Target, methylmalonyl-CoA epimerase: MIKRINHVAIAVSNLDDAASTWEALLGLQMSGREHVASNKVEVGFIPVGESRIELVQPAAPDSPVAKFIEKRGPGIQHLCFEVDDIEAELARLKAAGVRLINEQPVAGAHGYRIAFVHPASTGGVLVELSQPPDPR

Starting binder, an antibody Fv: VH: EVQLVQSGAEVKKPGESLKISCKGSGYTSTVPIIGWVRQMPGKGLEWMGIILIADGATRYSPSFQGQVTISADKSITTAYLQWSSLKASDTAMYYCARILLYGRDAGLHWGQGTLVTVSS VL: DIVMTQTPLSSPVTLGQPASISCRSSQSLLRSDGKNRLYWLQQRPGQPPRLLIYEASKRYSGVPDRFSGSGAGTDFTLKISRVEAEDVGVYYCMQVIQGPYTFGGGTKVEIK

Predicted starting complex, target first:
Amino acid sequence: MIKRINHVAIAVSNLDDAASTWEALLGLQMSGREHVASNKVEVGFIPVGESRIELVQPAAPDSPVAKFIEKRGPGIQHLCFEVDDIEAELARLKAAGVRLINEQPVAGAHGYRIAFVHPASTGGVLVELSQPPDPR
Amino acid sequence: EVQLVQSGAEVKKPGESLKISCKGSGYTSTVPIIGWVRQMPGKGLEWMGIILIADGATRYSPSFQGQVTISADKSITTAYLQWSSLKASDTAMYYCARILLYGRDAGLHWGQGTLVTVSS
Amino acid sequence: DIVMTQTPLSSPVTLGQPASISCRSSQSLLRSDGKNRLYWLQQRPGQPPRLLIYEASKRYSGVPDRFSGSGAGTDFTLKISRVEAEDVGVYYCMQVIQGPYTFGGGTKVEIK
Repeated sequence: MIKRINHVAIAVSNLDDAASTWEALLGLQMSGREHVASNKVEVGFIPVGESRIELVQPAAPDSPVAKFIEKRGPGIQHLCFEVDDIEAELARLKAAGVRLINEQPVAGAHGYRIAFVHPASTGGVLVELSQPPDPR
Repeated sequence: EVQLVQSGAEVKKPGESLKISCKGSGYTSTVPIIGWVRQMPGKGLEWMGIILIADGATRYSPSFQGQVTISADKSITTAYLQWSSLKASDTAMYYCARILLYGRDAGLHWGQGTLVTVSS
Repeated sequence: DIVMTQTPLSSPVTLGQPASISCRSSQSLLRSDGKNRLYWLQQRPGQPPRLLIYEASKRYSGVPDRFSGSGAGTDFTLKISRVEAEDVGVYYCMQVIQGPYTFGGGTKVEIK
């Protein structure tokens, strides 16, 4: 079951400048940042209630985010929903004929398990499903 | 290296209009936030307002709202400060500054200043 | 608006002696990431301001190590460990936590 919006990922050309703009104009502060080697990106986190904004800068020219910016410019790159049972969600979507990029969960950051839904089935929106690791 | 180059000194009479400029260079990937700062003779620094050059969005400090116009031309990475009718009390040094709140270059990068003298 | 109060207004100092400048804000300058949104600027006579210290305590590139910043929340200090002739000028603190951004009133450092 989808529980909440986990984050909105926004492709940006320069993380520090984008974070400065968001803070100066909207009053929203970047609380942390992280290099994600697997996707060749720098990510800045801006908490907003139970959700967050993720500002995502390419760290290399071959990053998927660099290619997104090249084709579409900076902007919303994907929407992530938190789920309580990612296998059940993927099974339901597959049974409904939804086009999945990942038919099985893959490893995400910090012990999260994730899967992407192809934008062809969502009216053009790249959707991520994410399940947090079990509490310990 | 970020550089901010301002237009030259101005000598004006009360009631005349004026537009001064701040051209930025040395940016690697993004369009900056530019602010304008006034320094009256022998006085401290006052923040007048900011502009996001990419879309022209502005925020004025309350005491400057309606007193000046801040604008930009993003095609040449230039911000402007403009008066429709100068007063003698507008005599001051005006600085532009690039605002960056994050990263190693966090802080203010300053233009050289534009002296505006308004006298009858 | 956040009010920034600097003391002293003037700091005449003998060459080679320390100088200490205080800045107090009417509200906390602490960000959610634990960093302070406080800058220290130097304005030498006839020159534009330049950045000395950001995040209350970090020296900007090319700033001599005789300059140091400290403090958190609402109380901040700039210290010059040994004042040199080139340090003559006016020093400002500035907050960038909340618009409109505001400056302290300035502290003039001069050689006596």

The site centres on a helical stretch of the target from Asp16 to Leu26, which mixes acidic, small and nonpolar side chains. Around it lie the loop residues Asn14, Gln29 and Met30 and the strand residues Ser31 and Pro47.

Binder residues carry H: for the heavy chain or L: for the light chain, and residues without a prefix belong to the target. Numbering is sequential along each chain and follows no antibody scheme. All structures and binding effects here are computed, not measured. The starting design, which cannot be placed reliably on the target, is the first point of comparison.

## Round 1: H:I50Y/H:Y102H

At first pass, H:I50Y/H:Y102H is predicted to hurt binding. One change puts a large aromatic ring in CDR-H2, and the other gives CDR-H3 a smaller, more polar ring. Neither design has a dependable pose, so contacts cannot explain the result. The starting design stays.

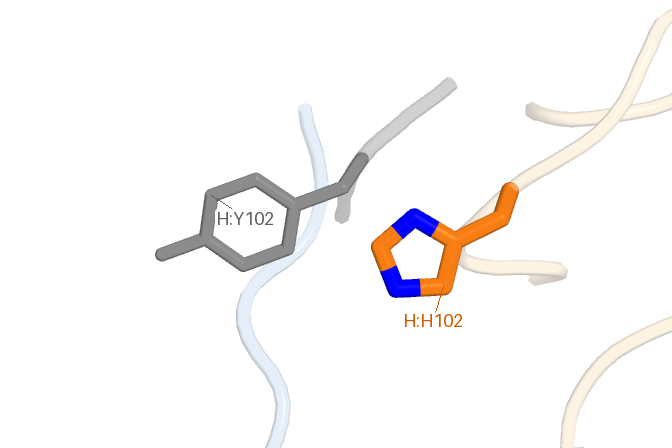
H:Y102H with the old binder laid onto the new pose, old side chain gray and new orange; target residues are blue in close-ups, but none is near enough to draw here. Only one of the repeated predictions is pictured each time, with dashes for its possible hydrogen bonds; the text goes by what most predictions agree on, which may be fewer bonds.

## Round 2: H:L100R

With H:L100R included, the binder is expected to outbind the starting design. The complex now has a defined pose, in which H:Arg100 of CDR-H3 forms a salt bridge with Asp17 and a hydrogen bond to Asn14. Leucine's side chain can make neither, and a long, positive side chain plausibly suits this acidic end of the helix. The change is carried forward.

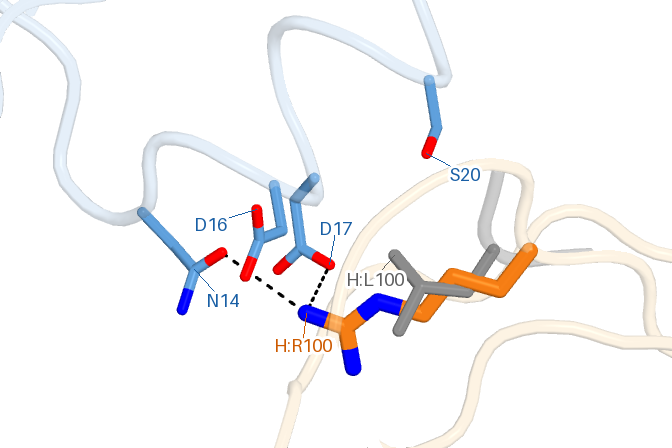
H:L100R with target residues Asn14, Asp16, Asp17 and Ser20.

## Round 3: H:I50Y/L:S32L

The predicted affinity for H:I50Y/L:S32L is essentially unaltered. H:Ile50 only grazes Ala24, whereas tyrosine rests against it and hydrogen-bonds to its backbone. In CDR-L1, L:Leu32 keeps the serine's backbone hydrogen bond to Gln29 and adds packing against Gln29, Ser31 and Pro47.

Elsewhere, H:Arg100 loses its bond to Asn14. Gains and losses may cancel, so added contacts need not mean a better design. Neither change is kept.

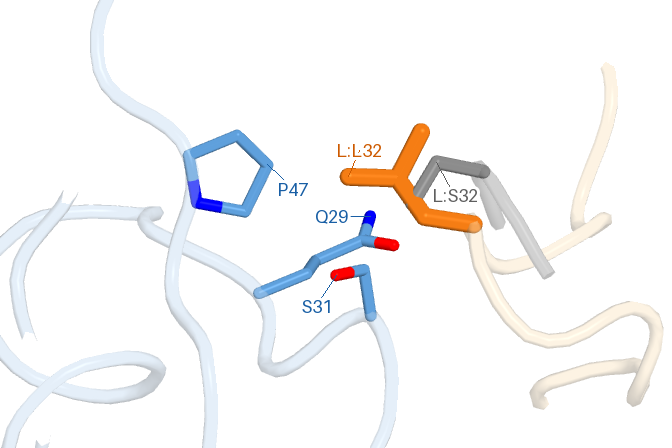
L:S32L with target residues Gln29, Ser31 and Pro47.

## Round 4: L:Y101F

L:Y101F seems to hurt binding in the computed comparison. L:Tyr101, in CDR-L3, makes only glancing contact with Ala24, yet removing its hydroxyl leaves the pose uncertain. That contact does not explain the loss, though the hydroxyl might help organize the binder's own loops. Tyrosine stays.

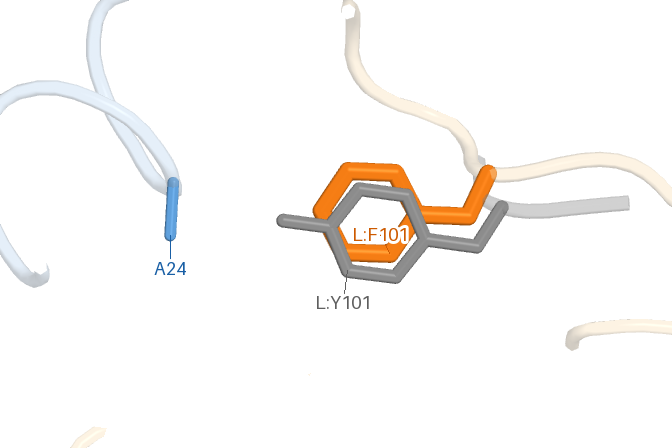
L:Y101F beside target residue Ala24.

## Round 5: H:R100N

As long as it carries H:R100N, the binder is predicted to fall far below the best design so far. Arginine engages Asn14 and Asp17, while the asparagine variant has no reliable placement. Asparagine is neutral and much shorter, so it probably cannot span the same gap. H:Arg100 is retained.

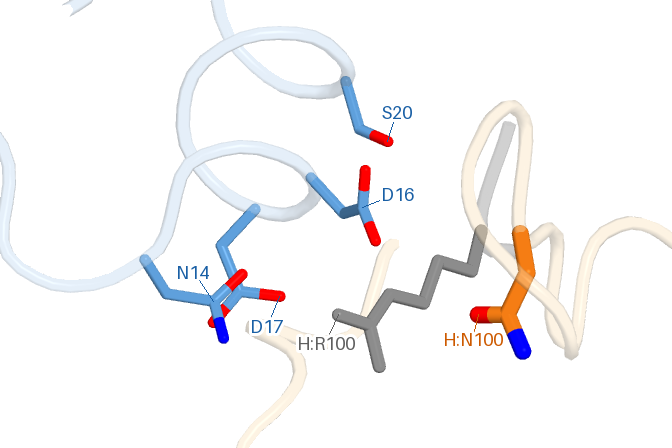
H:R100N with target residues Asn14, Asp16, Asp17 and Ser20.

## Round 6: L:R31H/L:R37T

Modelled affinity for L:R31H/L:R37T is severely compromised. Both arginines belong to CDR-L1, where L:Arg31 lies against Gln29 and L:Arg37 forms a salt bridge with Glu23. With shorter, largely uncharged replacements, no trustworthy pose emerges. Losing the charge partner of Glu23 is a plausible cause, but the two changes cannot be separated. Both are dropped.

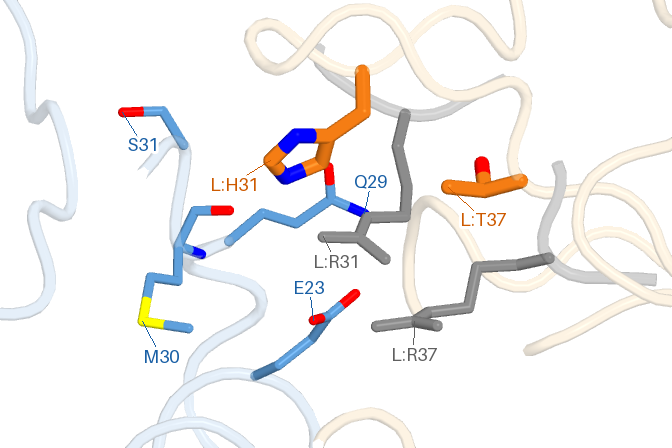
L:R31H/L:R37T with target residues Glu23, Gln29, Met30 and Ser31.

## Round 7: H:Y102V

A first look at H:Y102V predicts weaker binding. H:Tyr102, in CDR-H3, packs against Asp16, Ala19, Ser20, Glu23 and Met30. It also hydrogen-bonds to Glu23 and the backbone of Met30, while its own backbone bonds to Ser20. Valine keeps only that backbone bond and the packing with Asp16 and Ala19.

The surroundings shift too. H:Ile50 gains packing with Ala24 and Leu25, and H:Leu101 with Ala24. However, H:Leu52 leaves Thr21, and the hydrogen bonds from H:Arg100 to Asn14 and from the H:Leu101 backbone to Ser20 disappear. The new packing apparently cannot replace a long ring with a polar tip, and tyrosine stays.

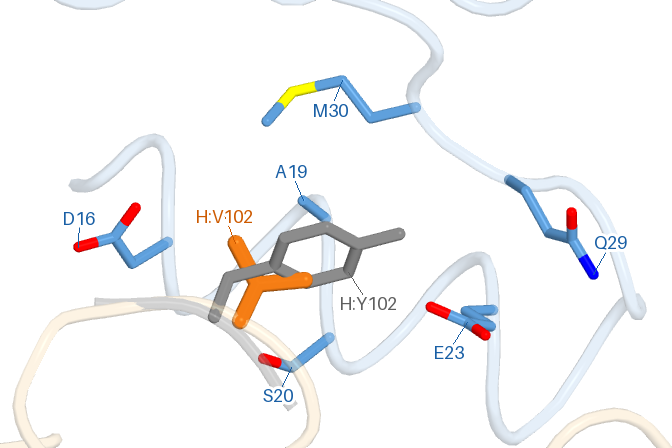
H:Y102V with target residues Asp16, Ala19, Ser20, Glu23, Gln29 and Met30.

## Round 8: H:R100T/H:L101P

With H:R100T/H:L101P, the binder is expected to underperform the best design so far by a wide margin. Before the changes, H:Arg100 holds Asn14 and Asp17, while H:Leu101 lies against Ser20 and Glu23 and bonds to Ser20 through its backbone. Afterwards the pose is unresolved. Threonine lacks arginine's reach and charge, and proline restricts the backbone and removes its amide hydrogen. Either could be responsible, and neither is kept.

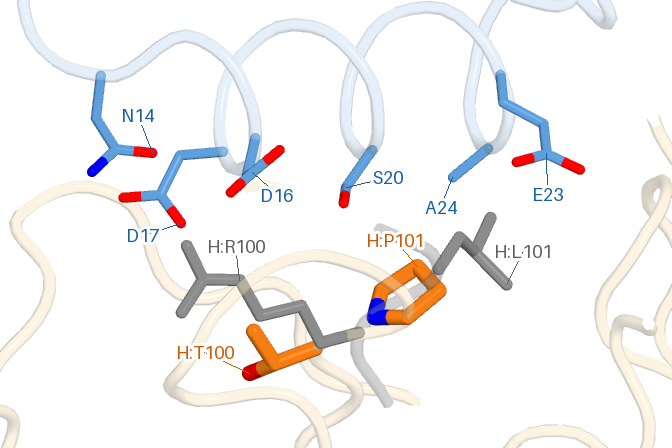
H:R100T/H:L101P with target residues Asn14, Asp16, Asp17, Ser20, Glu23 and Ala24.

## Round 9: H:S29K/L:R37H

Computed affinity for H:S29K/L:R37H is sharply reduced. H:Ser29, in CDR-H1, hydrogen-bonds to Asp17, and L:Arg37 pairs with Glu23. The variant cannot be positioned with confidence. Lysine may be too long for serine's place, and histidine is a poor salt-bridge partner. As in round 6, a large loss accompanies replacement of L:Arg37, but again a second change clouds the cause. Both original residues stay.

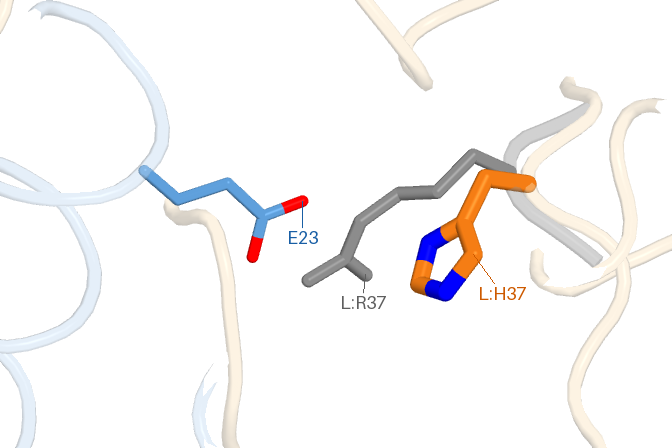
L:R37H near target residue Glu23, with the variant laid onto the earlier design's pose.

## Round 10: H:V31E/L:S32I

H:V31E/L:S32I seems to help binding in the prediction. In CDR-H1, H:Glu31 packs against Asp17 as valine does, with no new bond. L:Ile32 preserves the backbone hydrogen bond to Gln29 and adds contact with Ser31 and Pro47. H:Ile50 also settles against Ala24.

Covering Pro47 with a nonpolar side chain is an attractive explanation. However, leucine reaches the same patch in round 3 without a net gain for that pair, and neither change here is tested alone. Both are carried forward.

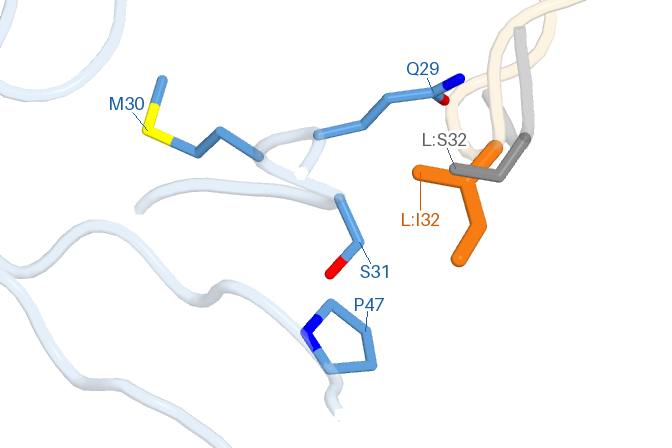
L:S32I with target residues Gln29, Met30, Ser31 and Pro47.

## Round 11: H:R100P

A binder that includes H:R100P is predicted to trail far behind the best design so far. The change removes the side chain that bonds to Asn14 and Asp17, and no credible pose remains. Proline may also bend CDR-H3 just ahead of the residues that meet Ser20. The change is discarded.

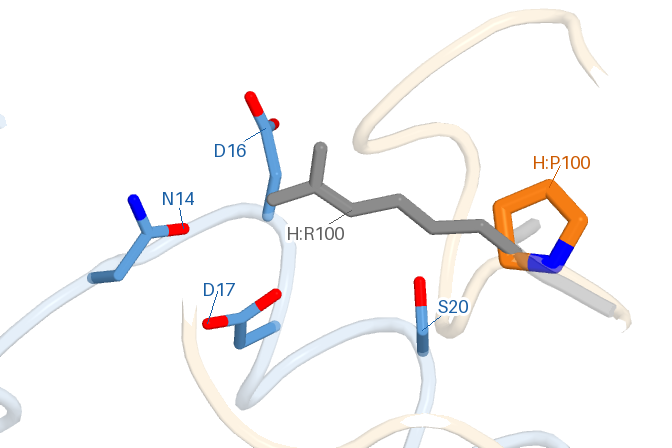
H:R100P with target residues Asn14, Asp16, Asp17 and Ser20, the variant laid onto the earlier design's pose.

## Round 12: H:L101P/L:I32S

Predicted affinity for H:L101P/L:I32S is heavily compromised. H:Leu101 at this stage covers Ser20, Glu23 and Ala24 and makes its backbone bond to Ser20. L:Ile32 touches Ser31 and Pro47 and makes its backbone bond to Gln29. With both replaced, the binder's placement is uncertain.

Earlier designs hold a pose with L:Ser32, so the proline is the likelier cause, although it is not isolated. Neither change is adopted.

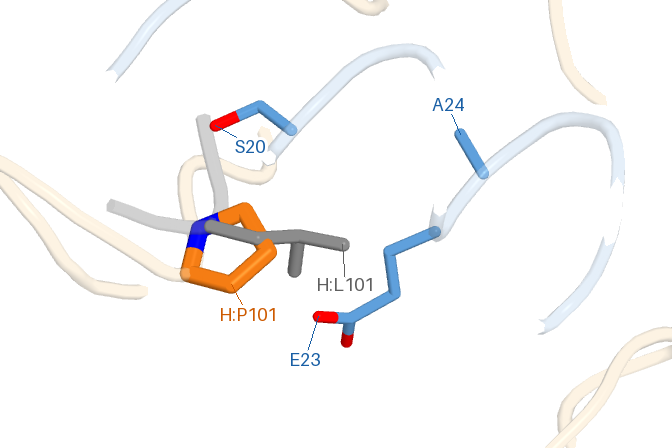
H:L101P with target residues Ser20, Glu23 and Ala24.

## Round 13: H:Y102S

The quick reading of H:Y102S is a large predicted loss of binding. Serine retains the backbone bond to Ser20 and adds a hydrogen bond to Asp16. It gives up all of tyrosine's packing, along with the bonds to Glu23 and Met30. L:Arg31 gains a salt bridge with Glu23, apparently too little to compensate.

Valine keeps some packing in round 7 and costs less, which suggests that covering this surface matters. H:Tyr102 stays.

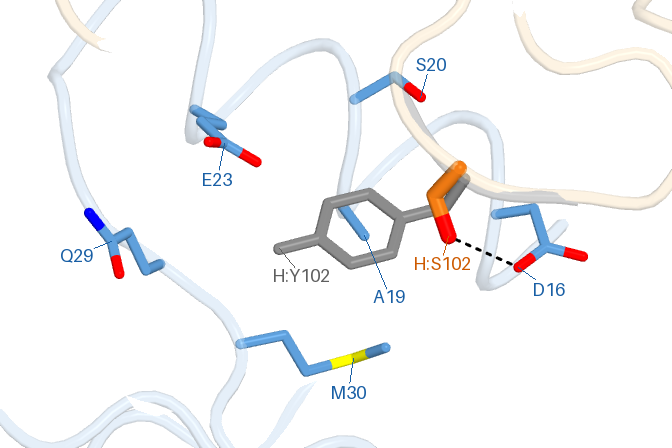
H:Y102S with target residues Asp16, Ala19, Ser20, Glu23, Gln29 and Met30.

## Round 14: H:I33L

With H:I33L in place, the binder is expected to outbind the best design so far. This CDR-H1 residue sits against Ser20 both before and after, and H:Ile50 loses its packing with Ala24. The contacts therefore do not explain the gain. Leucine has the same size as isoleucine but branches farther from the backbone, which may give an easier fit. The change is carried forward.

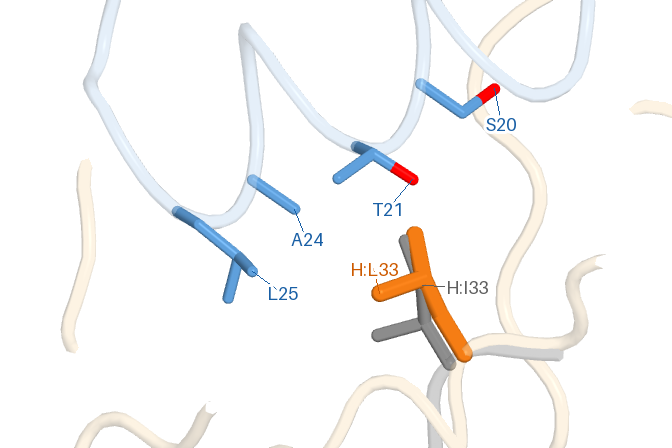
H:I33L with target residues Ser20, Thr21, Ala24 and Leu25.

## Round 15: H:R100L

Modelled affinity for H:R100L is about unchanged. Leucine trades arginine's bonds to Asn14 and Asp17 for packing against Asp16 and Asp17. Meanwhile H:Arg98 takes up a salt bridge with Asp17, and H:Ser29 meets Asn14. H:Leu101 loses contact with Ala24, and L:Arg31 loses a hydrogen bond to the Met30 backbone.

This reverses the change of round 2 at no clear cost, so a residue's value seems to depend on its surroundings. Here leucine's packing and a substitute charge partner may make up the difference. H:Arg100 is kept.

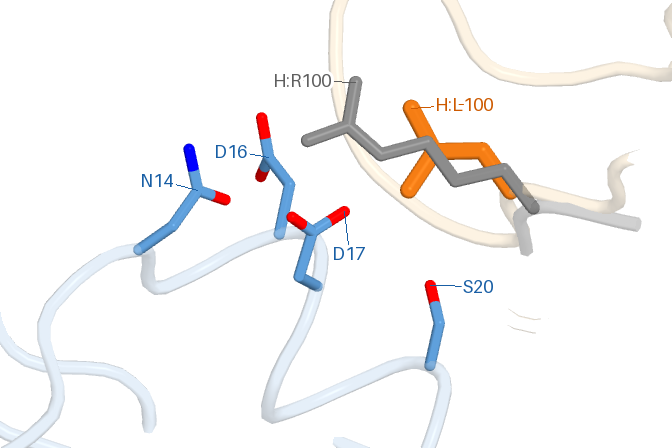
H:R100L with target residues Asn14, Asp16, Asp17 and Ser20.

## Round 16: H:R100N

In the current design, H:R100N is predicted to hurt binding badly. Unlike in round 5, there is a pose to inspect. Asparagine hydrogen-bonds to Ser20 instead of engaging Asn14 and Asp17, and H:Leu101 comes away from Ala24. Since leucine is tolerated, lost charge alone cannot be the reason. More likely, asparagine offers neither arginine's salt bridge nor leucine's packing. Arginine stays.

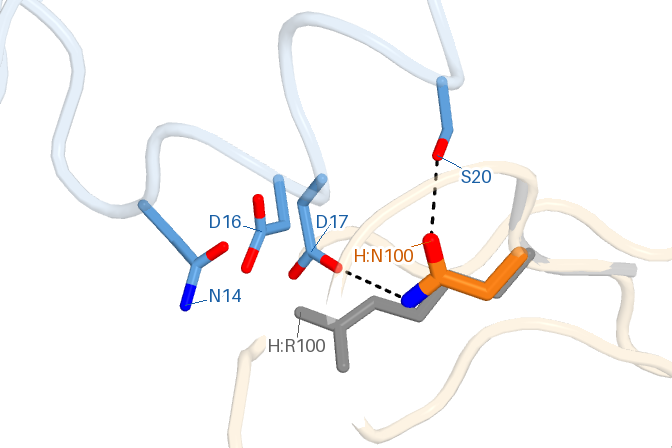
H:R100N among target residues Asn14, Asp16, Asp17 and Ser20.

## Round 17: L:R31N

As long as L:R31N is included, the binder is expected to underperform the best design so far. L:Arg31 lies along Gln29 and hydrogen-bonds to the Met30 backbone. Asparagine still touches Gln29 and now bonds to it, but no longer reaches Met30.

Nearby, L:Ile32 loses its backbone bond to Gln29 and gains packing with Met30, while the backbone of L:Ile97 picks up a bond to Gln29. H:Leu101 loses its contact with Ala24. The shorter side chain seems to produce a less favorable arrangement, and the change is dropped.

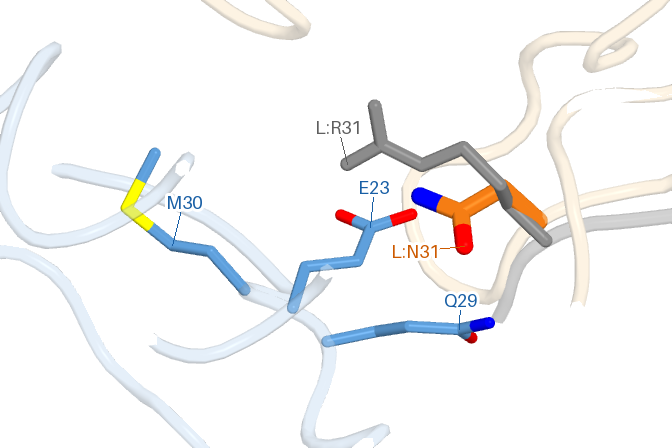
L:R31N with target residues Glu23, Gln29 and Met30.

## The resulting design

The best design overall comes from round 14 and carries H:V31E/H:I33L/H:L100R/L:S32I. It is predicted to bind far better than the start, and its modelled interface is moderately confident.

Final sequence: VH: EVQLVQSGAEVKKPGESLKISCKGSGYTSTEPLIGWVRQMPGKGLEWMGIILIADGATRYSPSFQGQVTISADKSITTAYLQWSSLKASDTAMYYCARIRLYGRDAGLHWGQGTLVTVSS VL: DIVMTQTPLSSPVTLGQPASISCRSSQSLLRIDGKNRLYWLQQRPGQPPRLLIYEASKRYSGVPDRFSGSGAGTDFTLKISRVEAEDVGVYYCMQVIQGPYTFGGGTKVEIK

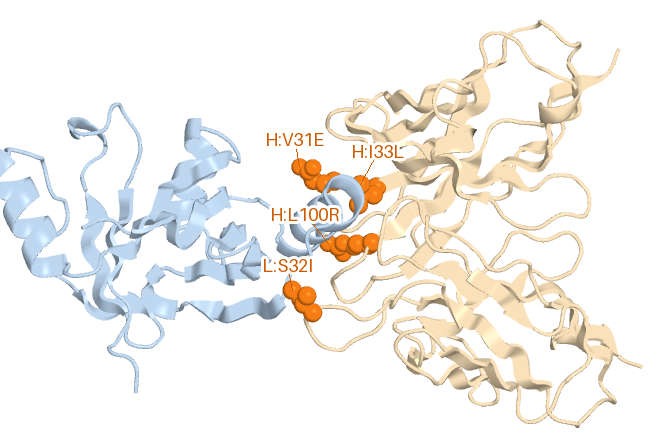
The whole final complex, target pale blue and binder pale orange, with side chains that differ from the start as orange spheres.

## What this target wants

The predictions favor a CDR-H3 that lies closely along the helix. H:Tyr102 supplies a large ring for packing and a polar tip for bonding around Glu23 and Met30. H:Leu101 adds nonpolar contact, and both backbones bond to Ser20. Position H:100 does best with a side chain that engages Asp17, either arginine through a salt bridge or, in the final setting, leucine through packing.

Around this core, the predictions prefer leucine to isoleucine at H:33, against Ser20, and a long arginine at L:31 that reaches the Met30 backbone. H:Glu31 and L:Ile32 are favored as a pair, with the isoleucine covering Ser31 and Pro47. A positive L:Arg37 opposite Glu23 and a small, polar H:Ser29 beside Asp17 also look worth keeping, though that evidence comes from paired changes.

The predictions argue against asparagine or proline at H:100, small side chains at H:102, asparagine at L:31, removal of the L:Tyr101 hydroxyl and, probably, proline at H:101.